Designing a nanobody against a sigma-70 region 2 domain protein

How do you cover a helical surface where aromatic and aliphatic side chains sit right beside charged ones? Oily groups tend to favor burial, while charges are costly to pull out of water without a partner. That is the problem posed by this site on an RNA polymerase sigma-70 region 2 domain-containing protein from an unclassified Flavihumibacter.

The target sequence, which may be one domain of the protein: MSQAISNQTELLVNNDFSSFLELYDEHGENLLLYAFLTLRDEAKARIAVRSAFVKLWQHPDRLLQGRSVYSVLFSEVKVMTYLLKTSDRR

The starting binder, a 116-residue nanobody: EVQLVESGGGQVETGGSLRLSCQASGSTSSVRVYAWFRQRPGKEREFVATILLLLDLTTYGSSVKGRFTISRDNAKSTVYLQMNSLKPEDTAVYYCYAKLTGGESWGQGTQVTVSS

Computed backbone of the complex, before any changes:
């Protein structure tokens, strides 16, 4: 685990707002684009990405478990995007 | 070039409620984030609540979660902080904050005093 990942994880576990906002600024638009290209629905794409960031804020220690923050965010967005897409087919 | 003016501060008893308002003016379409911070006596400024506009996501500091609610009215360019179940430790100057693509703005602050 890199030093940068350890520092970011520590700050997020302590609910450091500046670190959280930095992640939102850096990754929010790209994650939203990914979700939108999969779902073709802005509202559902926003729900998928929002869910990932909410989980990160509420339970960072449980969610991260030594993994990189971006990989965790992306995994959460992928799971939620899949769930929303399969719900549409019904 | 966004100006923020807080209002609604004052004195209230423990257990009471108070609603803060933050009027935004200027290039408000450029705002990406609105937030409330507070500075308690002798402490550093701390995060209270935020709205992340891209995701329409609200989050809260742990000491206020469940008691405070951030919201906004786009038509009035106003951000609110509803504060319920107030405690003496909520006594602070409350600041409205906005982050834009190219910078940030702070309001002047409004005093909230919660008496025992």
């Amino acid at each position: 685990m890199s030093q940068a990942i350890s520092n970011q994880t520590e700050l997020l576990v302590n609910n450091d707002f500046s670190s959280f906002l930095e992640l939102y600024d850096e990754h929010g638009e790209n994650l939203l684009l990914y979700a939108f290209l999969t779902l073709r629905d802005e509202a559902k794409a926003r729900i998928a990405v929002r869910s990932a960031f909410v989980k990160l804020w509420q339970h960072p220690d449980r969610l991260l478990q030594g993994r990189s923050v971006y990989s965790v965010l992306f995994s959460e967005v992928k799971v939620m995007t899949y769930l929303l897409k399969t719900s549409d087919r019904r | 070039e966004v100006q923020l003016v807080e209002s609604g501060g004052g004195q209230v008893e423990t257990g009471g409620s108070l609603r803060l308002s933050c009027q935004a003016s200027g290039s408000t379409s450029s705002v990406r984030v609105y937030a409330w911070f507070r500075q308690r006596p002798g402490k550093e400024r701390e995060f209270v609540a935020t709205i992340l506009l891209l995701l329409d996501l609200t989050t809260y500091g742990s000491s206020v979660k469940g008691r405070f609610t951030i919201s906004r009215d786009n038509a009035k360019s106003t951000v609110y902080l509803q504060m319920n179940s107030l405690k003496p430790e909520d006594t602070a100057v409350y600041y409205c904050y906005a982050k834009l693509t190219g910078g940030e703005s702070w309001g002047q602050g409004t005093q909230v005093t919660v008496s025992s």

All structures and outcomes here are computed predictions, with no affinity measurements behind them. Residues are numbered sequentially along each chain rather than by an antibody scheme, and CDR1 to CDR3 are the nanobody's variable loops.

1. Problem: True or false: L to R at position 52 strengthens predicted binding. Solution: False; predicted binding gets far weaker. In the starting design, this CDR2 leucine rests against target Y24. With arginine there is no reliable model of the complex, so its contacts are unknown. A charge is plausibly unwelcome in this nonpolar spot, and the starting design stays.

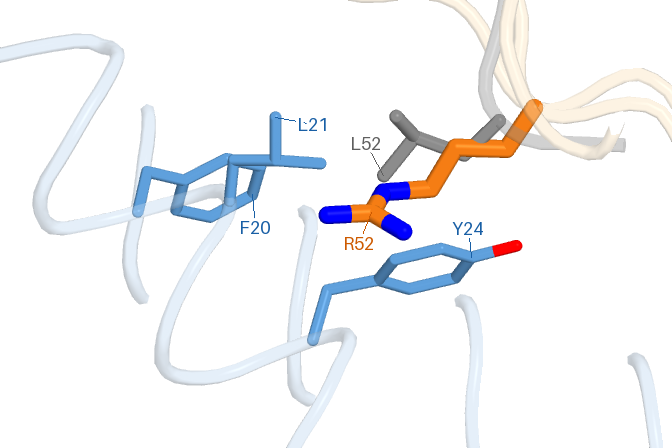
L to R at binder position 52, overlaid on the earlier design's pose near target F20, L21 and Y24, with the old side chain gray, the new one orange and target residues blue. In every panel, a dashed line is a polar contact in that particular model; the text follows the consensus of the predictions, so the two can differ.

2. Problem: What's the likely effect of L to W at position 54? Solution: A large loss in predicted binding. This CDR2 leucine touches target Y24, E29 and L32 and has backbone hydrogen bonds to target Y24 and R46. The mutant cannot be placed on the target with confidence. Tryptophan may simply be the wrong size for the space, so leucine remains.

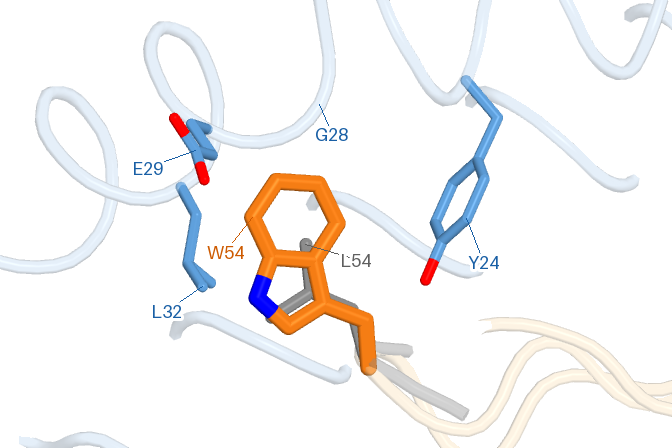
L to W at binder position 54, with target Y24, G28, E29 and L32.

3. Problem: What does Y to R at position 97 do to modelled binding? Solution: It is predicted to impair binding severely. The tyrosine, in CDR3, only grazes target L21, yet the mutant has no dependable binding arrangement. So light a contact doesn't explain so large a loss. The substitution is dropped.

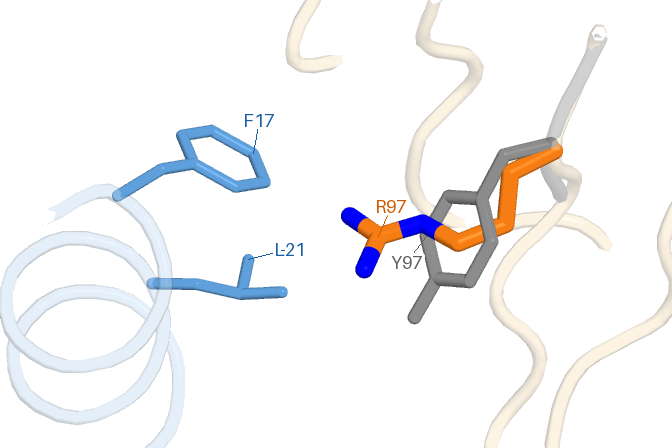
Y to R at binder position 97, overlaid on the earlier design's pose near target F17 and L21.

4. Problem: How does L to D at position 55 affect recognition of the target? Solution: Predicted recognition suffers badly. This CDR2 leucine nestles among target Y24, R46, V49, R50 and F53, with a backbone hydrogen bond to R50. The nearby arginines might seem to invite an acid, but the mutant yields no trustworthy complex. Covering nonpolar surface probably matters more here, and leucine stays.

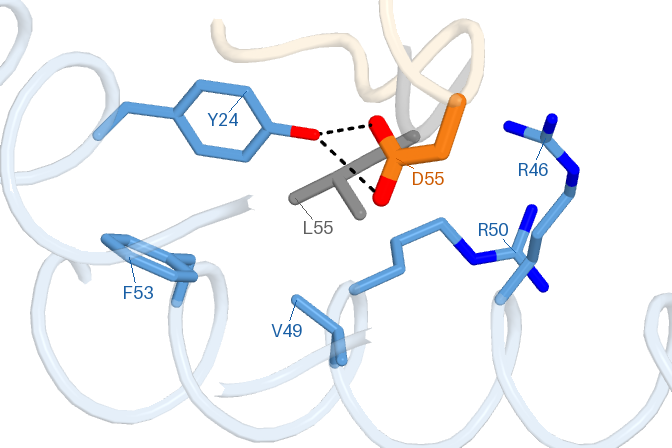
L to D at binder position 55, with target Y24, R46, V49, R50 and F53.

5. Problem: Is the mutant with K to R at position 99 worth synthesizing, judging by predicted affinity? Solution: Yes, likely worth it; it is predicted to bind better. In CDR3, both side chains lean on target L21 and form a salt bridge with target D25. Elsewhere, binder R32 gains a backbone hydrogen bond to target Y24, binder L52 reaches target F20, and binder L55 trades target R46 for L32. Arginine's broad charged tip may hold the same acid while letting the loops settle more snugly. This mutant becomes the best design so far.

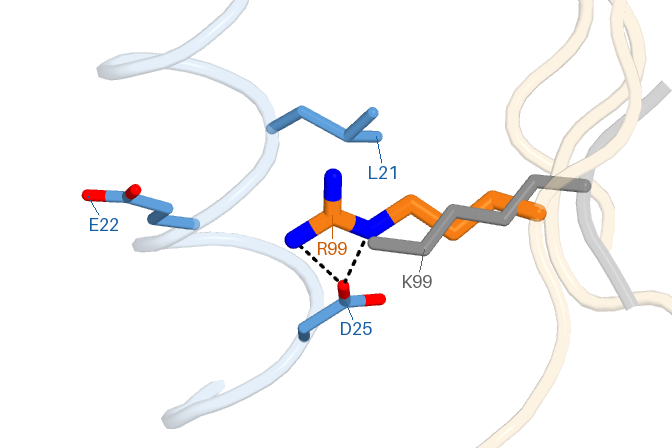
K to R at binder position 99, with target L21, E22 and D25.

6. Problem: True or false: E to D at position 104 strengthens predicted binding. Solution: False; predicted binding is essentially unchanged. Neither acid makes lasting contact with the target from this CDR3 position, so shortening the side chain probably has little to disturb. The best design so far keeps its glutamate.

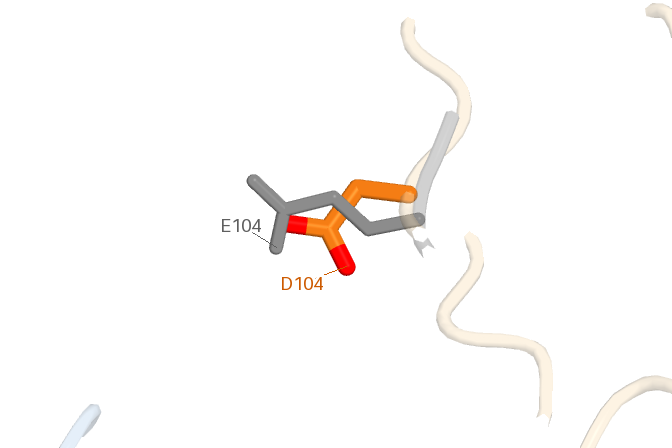
E to D at binder position 104, with no target residue near enough to draw.

7. Problem: What's the likely effect of T to I at position 28? Solution: No real change in predicted binding. Isoleucine makes this CDR1 position greasier, but like threonine it finds no steady partner on the target. Extra hydrophobic surface generally helps only when it has something to cover. Threonine stays.

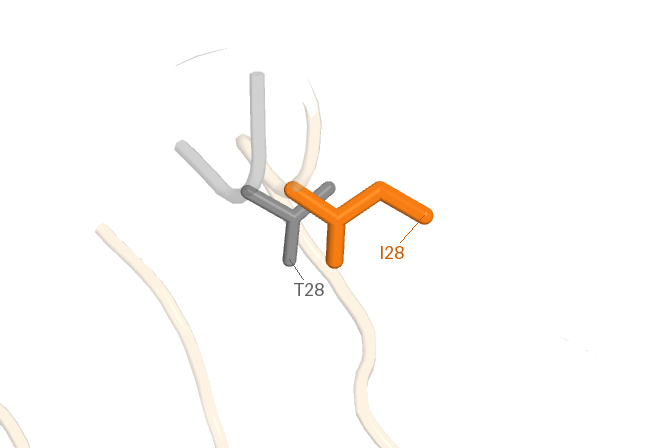
T to I at binder position 28, with no target residue near enough to draw.

8. Problem: What does L to A at position 54 do to modelled binding? Solution: It is predicted to impair binding severely. Alanine keeps the backbone hydrogen bonds to target Y24 and R46 but gives up leucine's packing against Y24, E29 and L32. Binder R32 also loses its backbone bond to target Y24, and binder L52 leaves target F20. With tryptophan also faring poorly, the space seems to suit a medium-sized side chain, and leucine is retained.

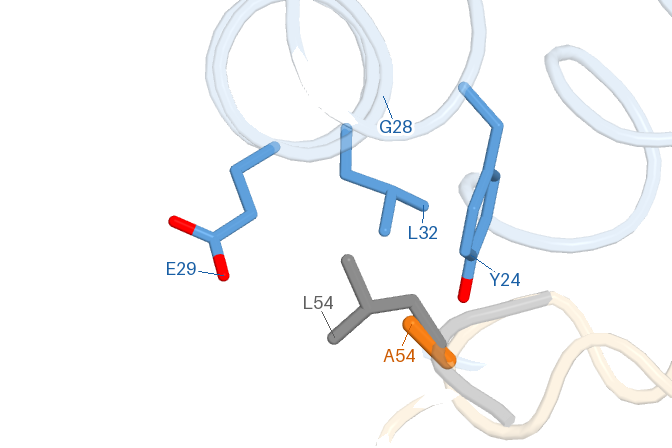
L to A at binder position 54, with target Y24, G28, E29 and L32.

9. Problem: How does A to S at position 35 affect recognition of the target? Solution: Predicted recognition suffers. This CDR1 alanine has no consistent target contact at this stage, while serine brushes target F17. Binder R99 gains packing against target D25, but binder L52 loses target F20. A hydroxyl may sit poorly beside the phenyl ring of target F17, though the contacts don't settle the cause. Alanine stays.

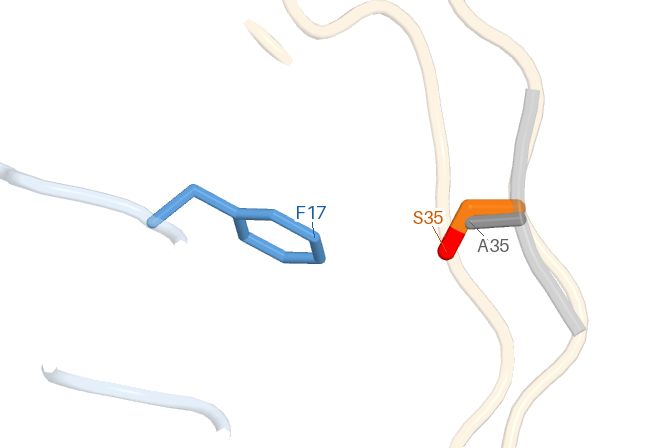
A to S at binder position 35, with target F17.

10. Problem: Is the mutant with L to F at position 52 worth synthesizing, judging by predicted affinity? Solution: No, it is predicted to bind far worse. The ring keeps leucine's contacts with target F20 and Y24 and adds L21, while binder L57 picks up target F20 and binder Y97 picks up target F17. However, target Y24 loses its backbone hydrogen bonds with binder R32 and L53 and its packing with binder L54. The extra bulk appears to buy new contacts at the expense of more valuable ones, so leucine remains.

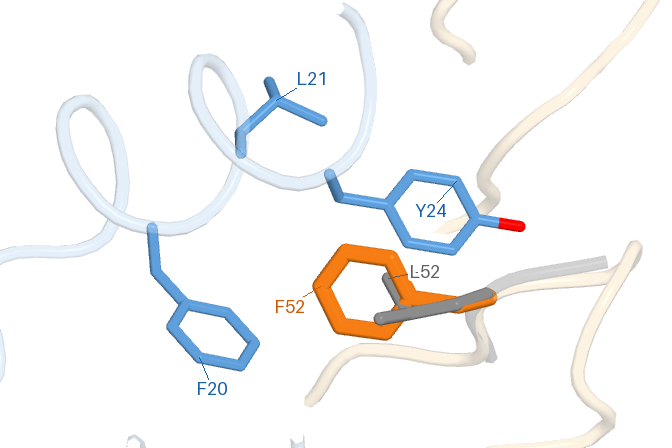
L to F at binder position 52, with target F20, L21 and Y24.

11. Problem: True or false: L to V at position 57 strengthens predicted binding. Solution: False; predicted binding gets much weaker. This CDR2 leucine spans target R50, F53 and V54, whereas valine reaches only R50 and V54. Binder L55 also loses target L32, and binder T59 loses its hydrogen bond to target W57. Valine is similarly oily but one carbon shorter, which suggests that reach matters. Leucine is kept.

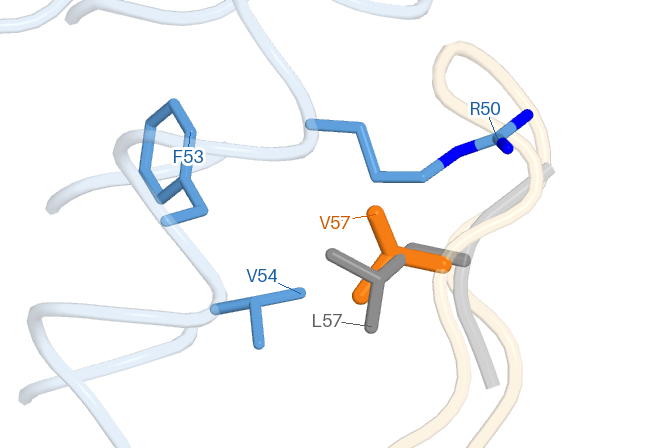
L to V at binder position 57, with target R50, F53 and V54.

12. Problem: What's the likely effect of R to M at position 32? Solution: A large loss in predicted binding. This CDR1 arginine forms salt bridges with target D25 and E29 and a backbone hydrogen bond to target Y24. Methionine merely skims Y24 and D25, and binder L52 slips off target F20. A long but neutral side chain cannot balance those acids, which probably accounts for the result. Arginine stays.

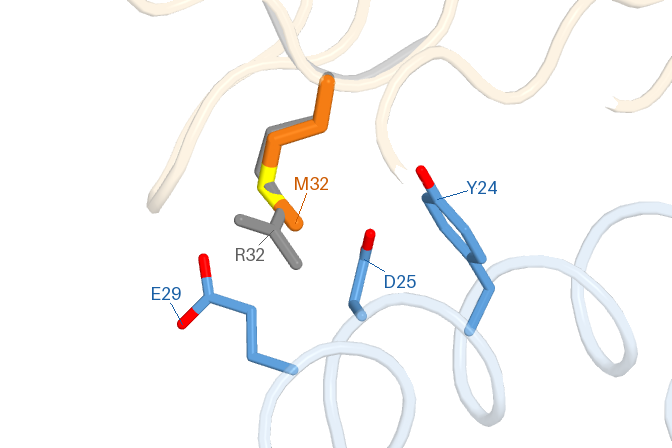
R to M at binder position 32, with target Y24, D25 and E29.

13. Problem: What does R to Y at position 99 do to modelled binding? Solution: It is predicted to impair binding greatly. Tyrosine keeps the contact with target L21 and lies against D25, but a hydrogen bond replaces the salt bridge to that acid. Binder R32 loses its backbone bond to target Y24 and its salt bridge with target E29, and binder L52 loses target F20. Positive charge seems important here, so arginine remains.

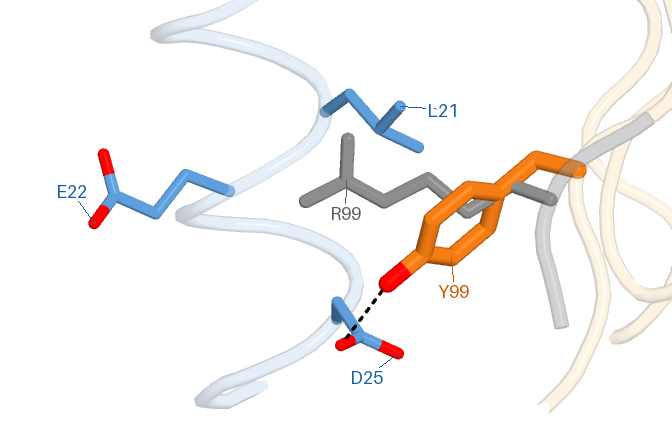
R to Y at binder position 99, with target L21, E22 and D25.

14. Problem: How does V to A at position 33 affect recognition of the target? Solution: Predicted recognition improves. This CDR1 valine presses against target L21 and Y24, which alanine only lightly touches, and binder R99 gains packing against target D25. Less direct contact is no obvious route to a gain, but removing the branched side chain may relieve crowding. This mutant, carrying both A33 and R99, becomes the best design so far.

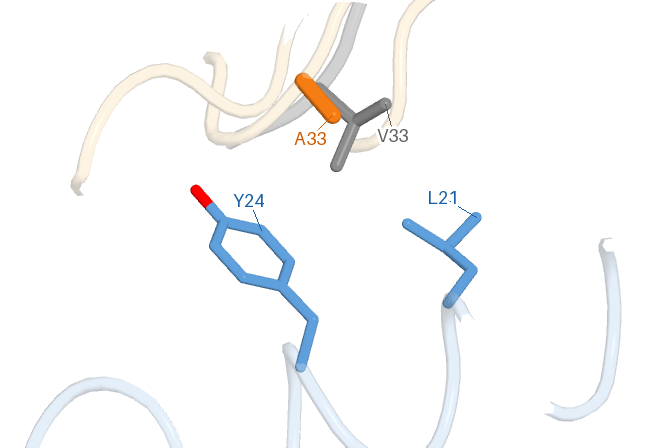
V to A at binder position 33, with target L21 and Y24.

15. Problem: Is the mutant with L to I at position 55 worth synthesizing, judging by predicted affinity? Solution: Probably not; predicted binding looks unchanged. Isoleucine loses target L32 but keeps Y24, V49, R50 and F53, along with the backbone bond to R50. Binder R99 gains a salt bridge with target E22 and gives up its packing against D25. Unlike aspartate, isoleucine preserves the oily character this position seems to need. With no clear gain, leucine stays.

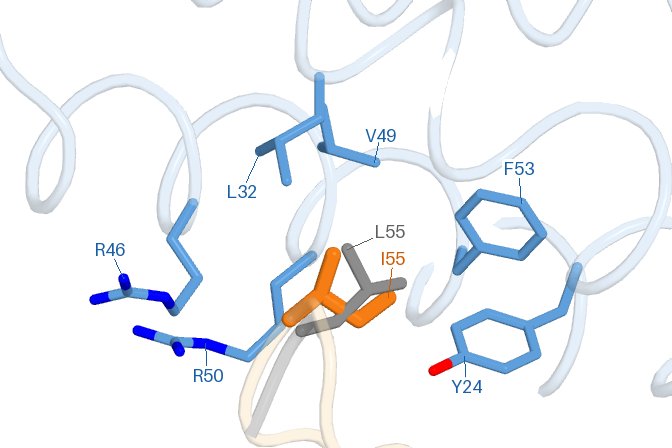
L to I at binder position 55, with target Y24, L32, R46, V49, R50 and F53.

16. Problem: True or false: T to D at position 59 strengthens predicted binding. Solution: False; predicted binding gets far weaker. This CDR2 threonine both hydrogen-bonds to target W57 and rests against it. Aspartate keeps only the hydrogen bond, and neighboring binder Y60 loses its backbone bond to the same tryptophan. A carboxylate is probably a poor replacement for threonine's partly nonpolar surface, so the substitution is dropped.

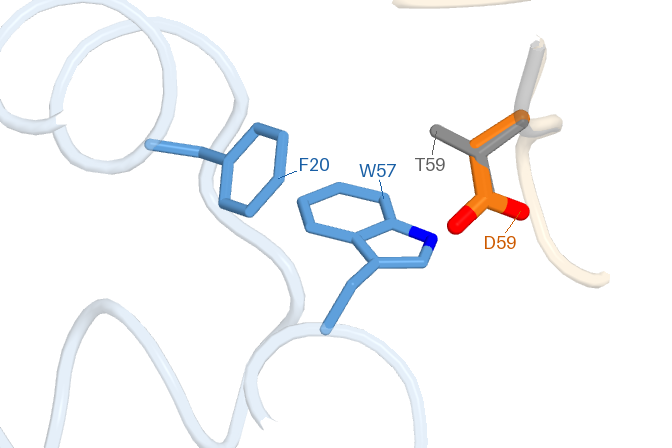
T to D at binder position 59, with target F20 and W57.

17. Problem: What's the likely effect of L to F at position 53? Solution: A large loss in predicted binding. This CDR2 leucine has a backbone hydrogen bond to target Y24, which phenylalanine hardly contacts. Binder L54 gains packing against target G28 and L32, but binder R32 loses its backbone bond to target Y24, and binder R99 its packing against target D25. The ring may shift the loop, which would let a side chain disrupt a backbone interaction. Leucine remains.

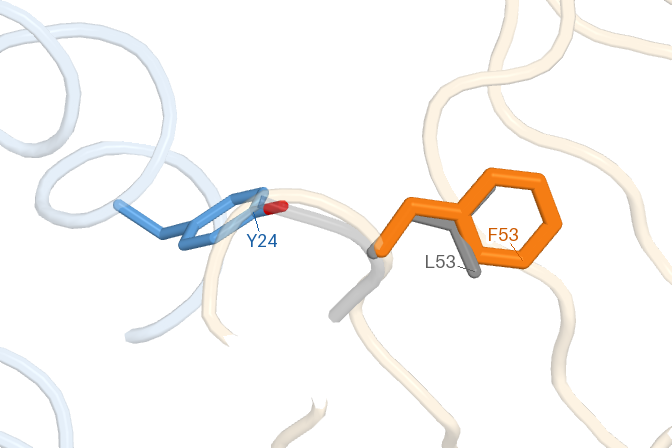
L to F at binder position 53, with target Y24.

18. Problem: What does L to V at position 52 do to modelled binding? Solution: It is predicted to impair binding severely. Valine touches target Y24 as leucine does, and binder L54, L57 and Y97 gain contacts with target L32, F20 and F17, respectively. Yet binder R32, L53 and L54 all lose their backbone hydrogen bonds to target Y24. Since charged, larger and smaller replacements all fare badly, leucine's particular shape probably keeps this region aligned, and it stays.

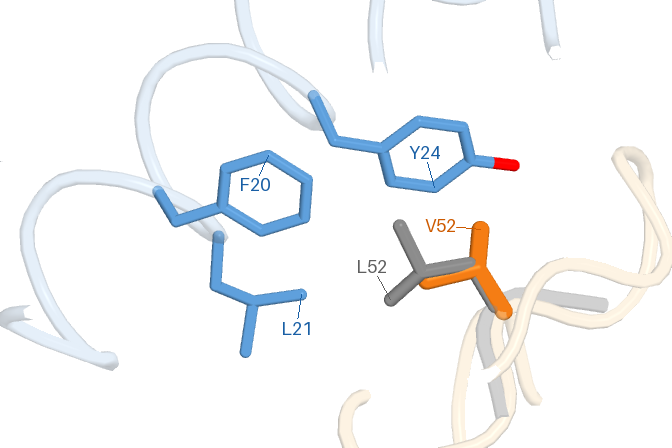
L to V at binder position 52, with target F20, L21 and Y24.

The best design overall is mutant 14, which combines K to R at position 99 with V to A at position 33. It is predicted to bind far better than the starting design, and its interface is modelled with confidence.

Its sequence: EVQLVESGGGQVETGGSLRLSCQASGSTSSVRAYAWFRQRPGKEREFVATILLLLDLTTYGSSVKGRFTISRDNAKSTVYLQMNSLKPEDTAVYYCYARLTGGESWGQGTQVTVSS

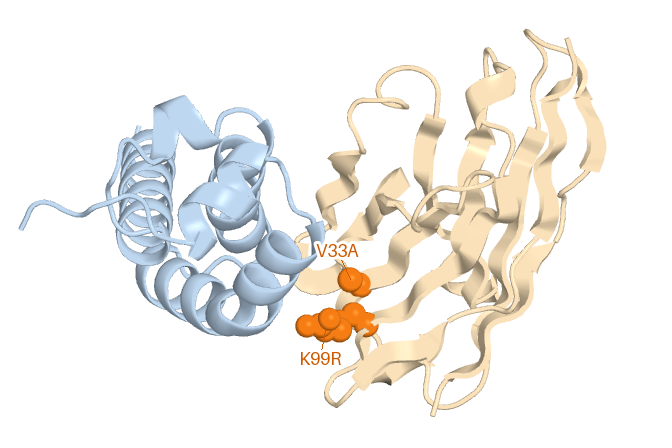
The whole final complex, with the target pale blue, the binder pale orange and the substituted binder side chains A33 and R99 as orange spheres.

So what does this target want from a binder? The predictions favor a closely fitted run of aliphatic side chains in CDR2. Binder L52 and L54 lie against target Y24, binder L55 covers target Y24, L32, V49, R50 and F53, and binder L57 spans target R50, F53 and V54. Isoleucine serves about equally well at position 55. The backbone hydrogen bonds linking binder R32, L53 and L54 to target Y24 look worth protecting, since mutants that trade them for more packing fare poorly.

At the acidic edge, the predictions favor arginine at binder position 32, facing target D25 and E29, and at position 99, facing target D25. They prefer alanine to valine at binder position 33, and to serine at 35. Target W57 suits the small, neutral binder T59, supported by binder F47 and a backbone bond from binder Y60. Binder A35, F37, F47 and T50 surround target F17 in the final model, although only position 35 is tested here.

The predictions argue against adding charge at binder positions 52, 55, 59 or 97, removing it at 32 or 99, putting aromatic rings at 52 to 54, and shortening the leucines at 52, 54 or 57. The substitutions at 28 and 104, away from the interface, offer no predicted gain.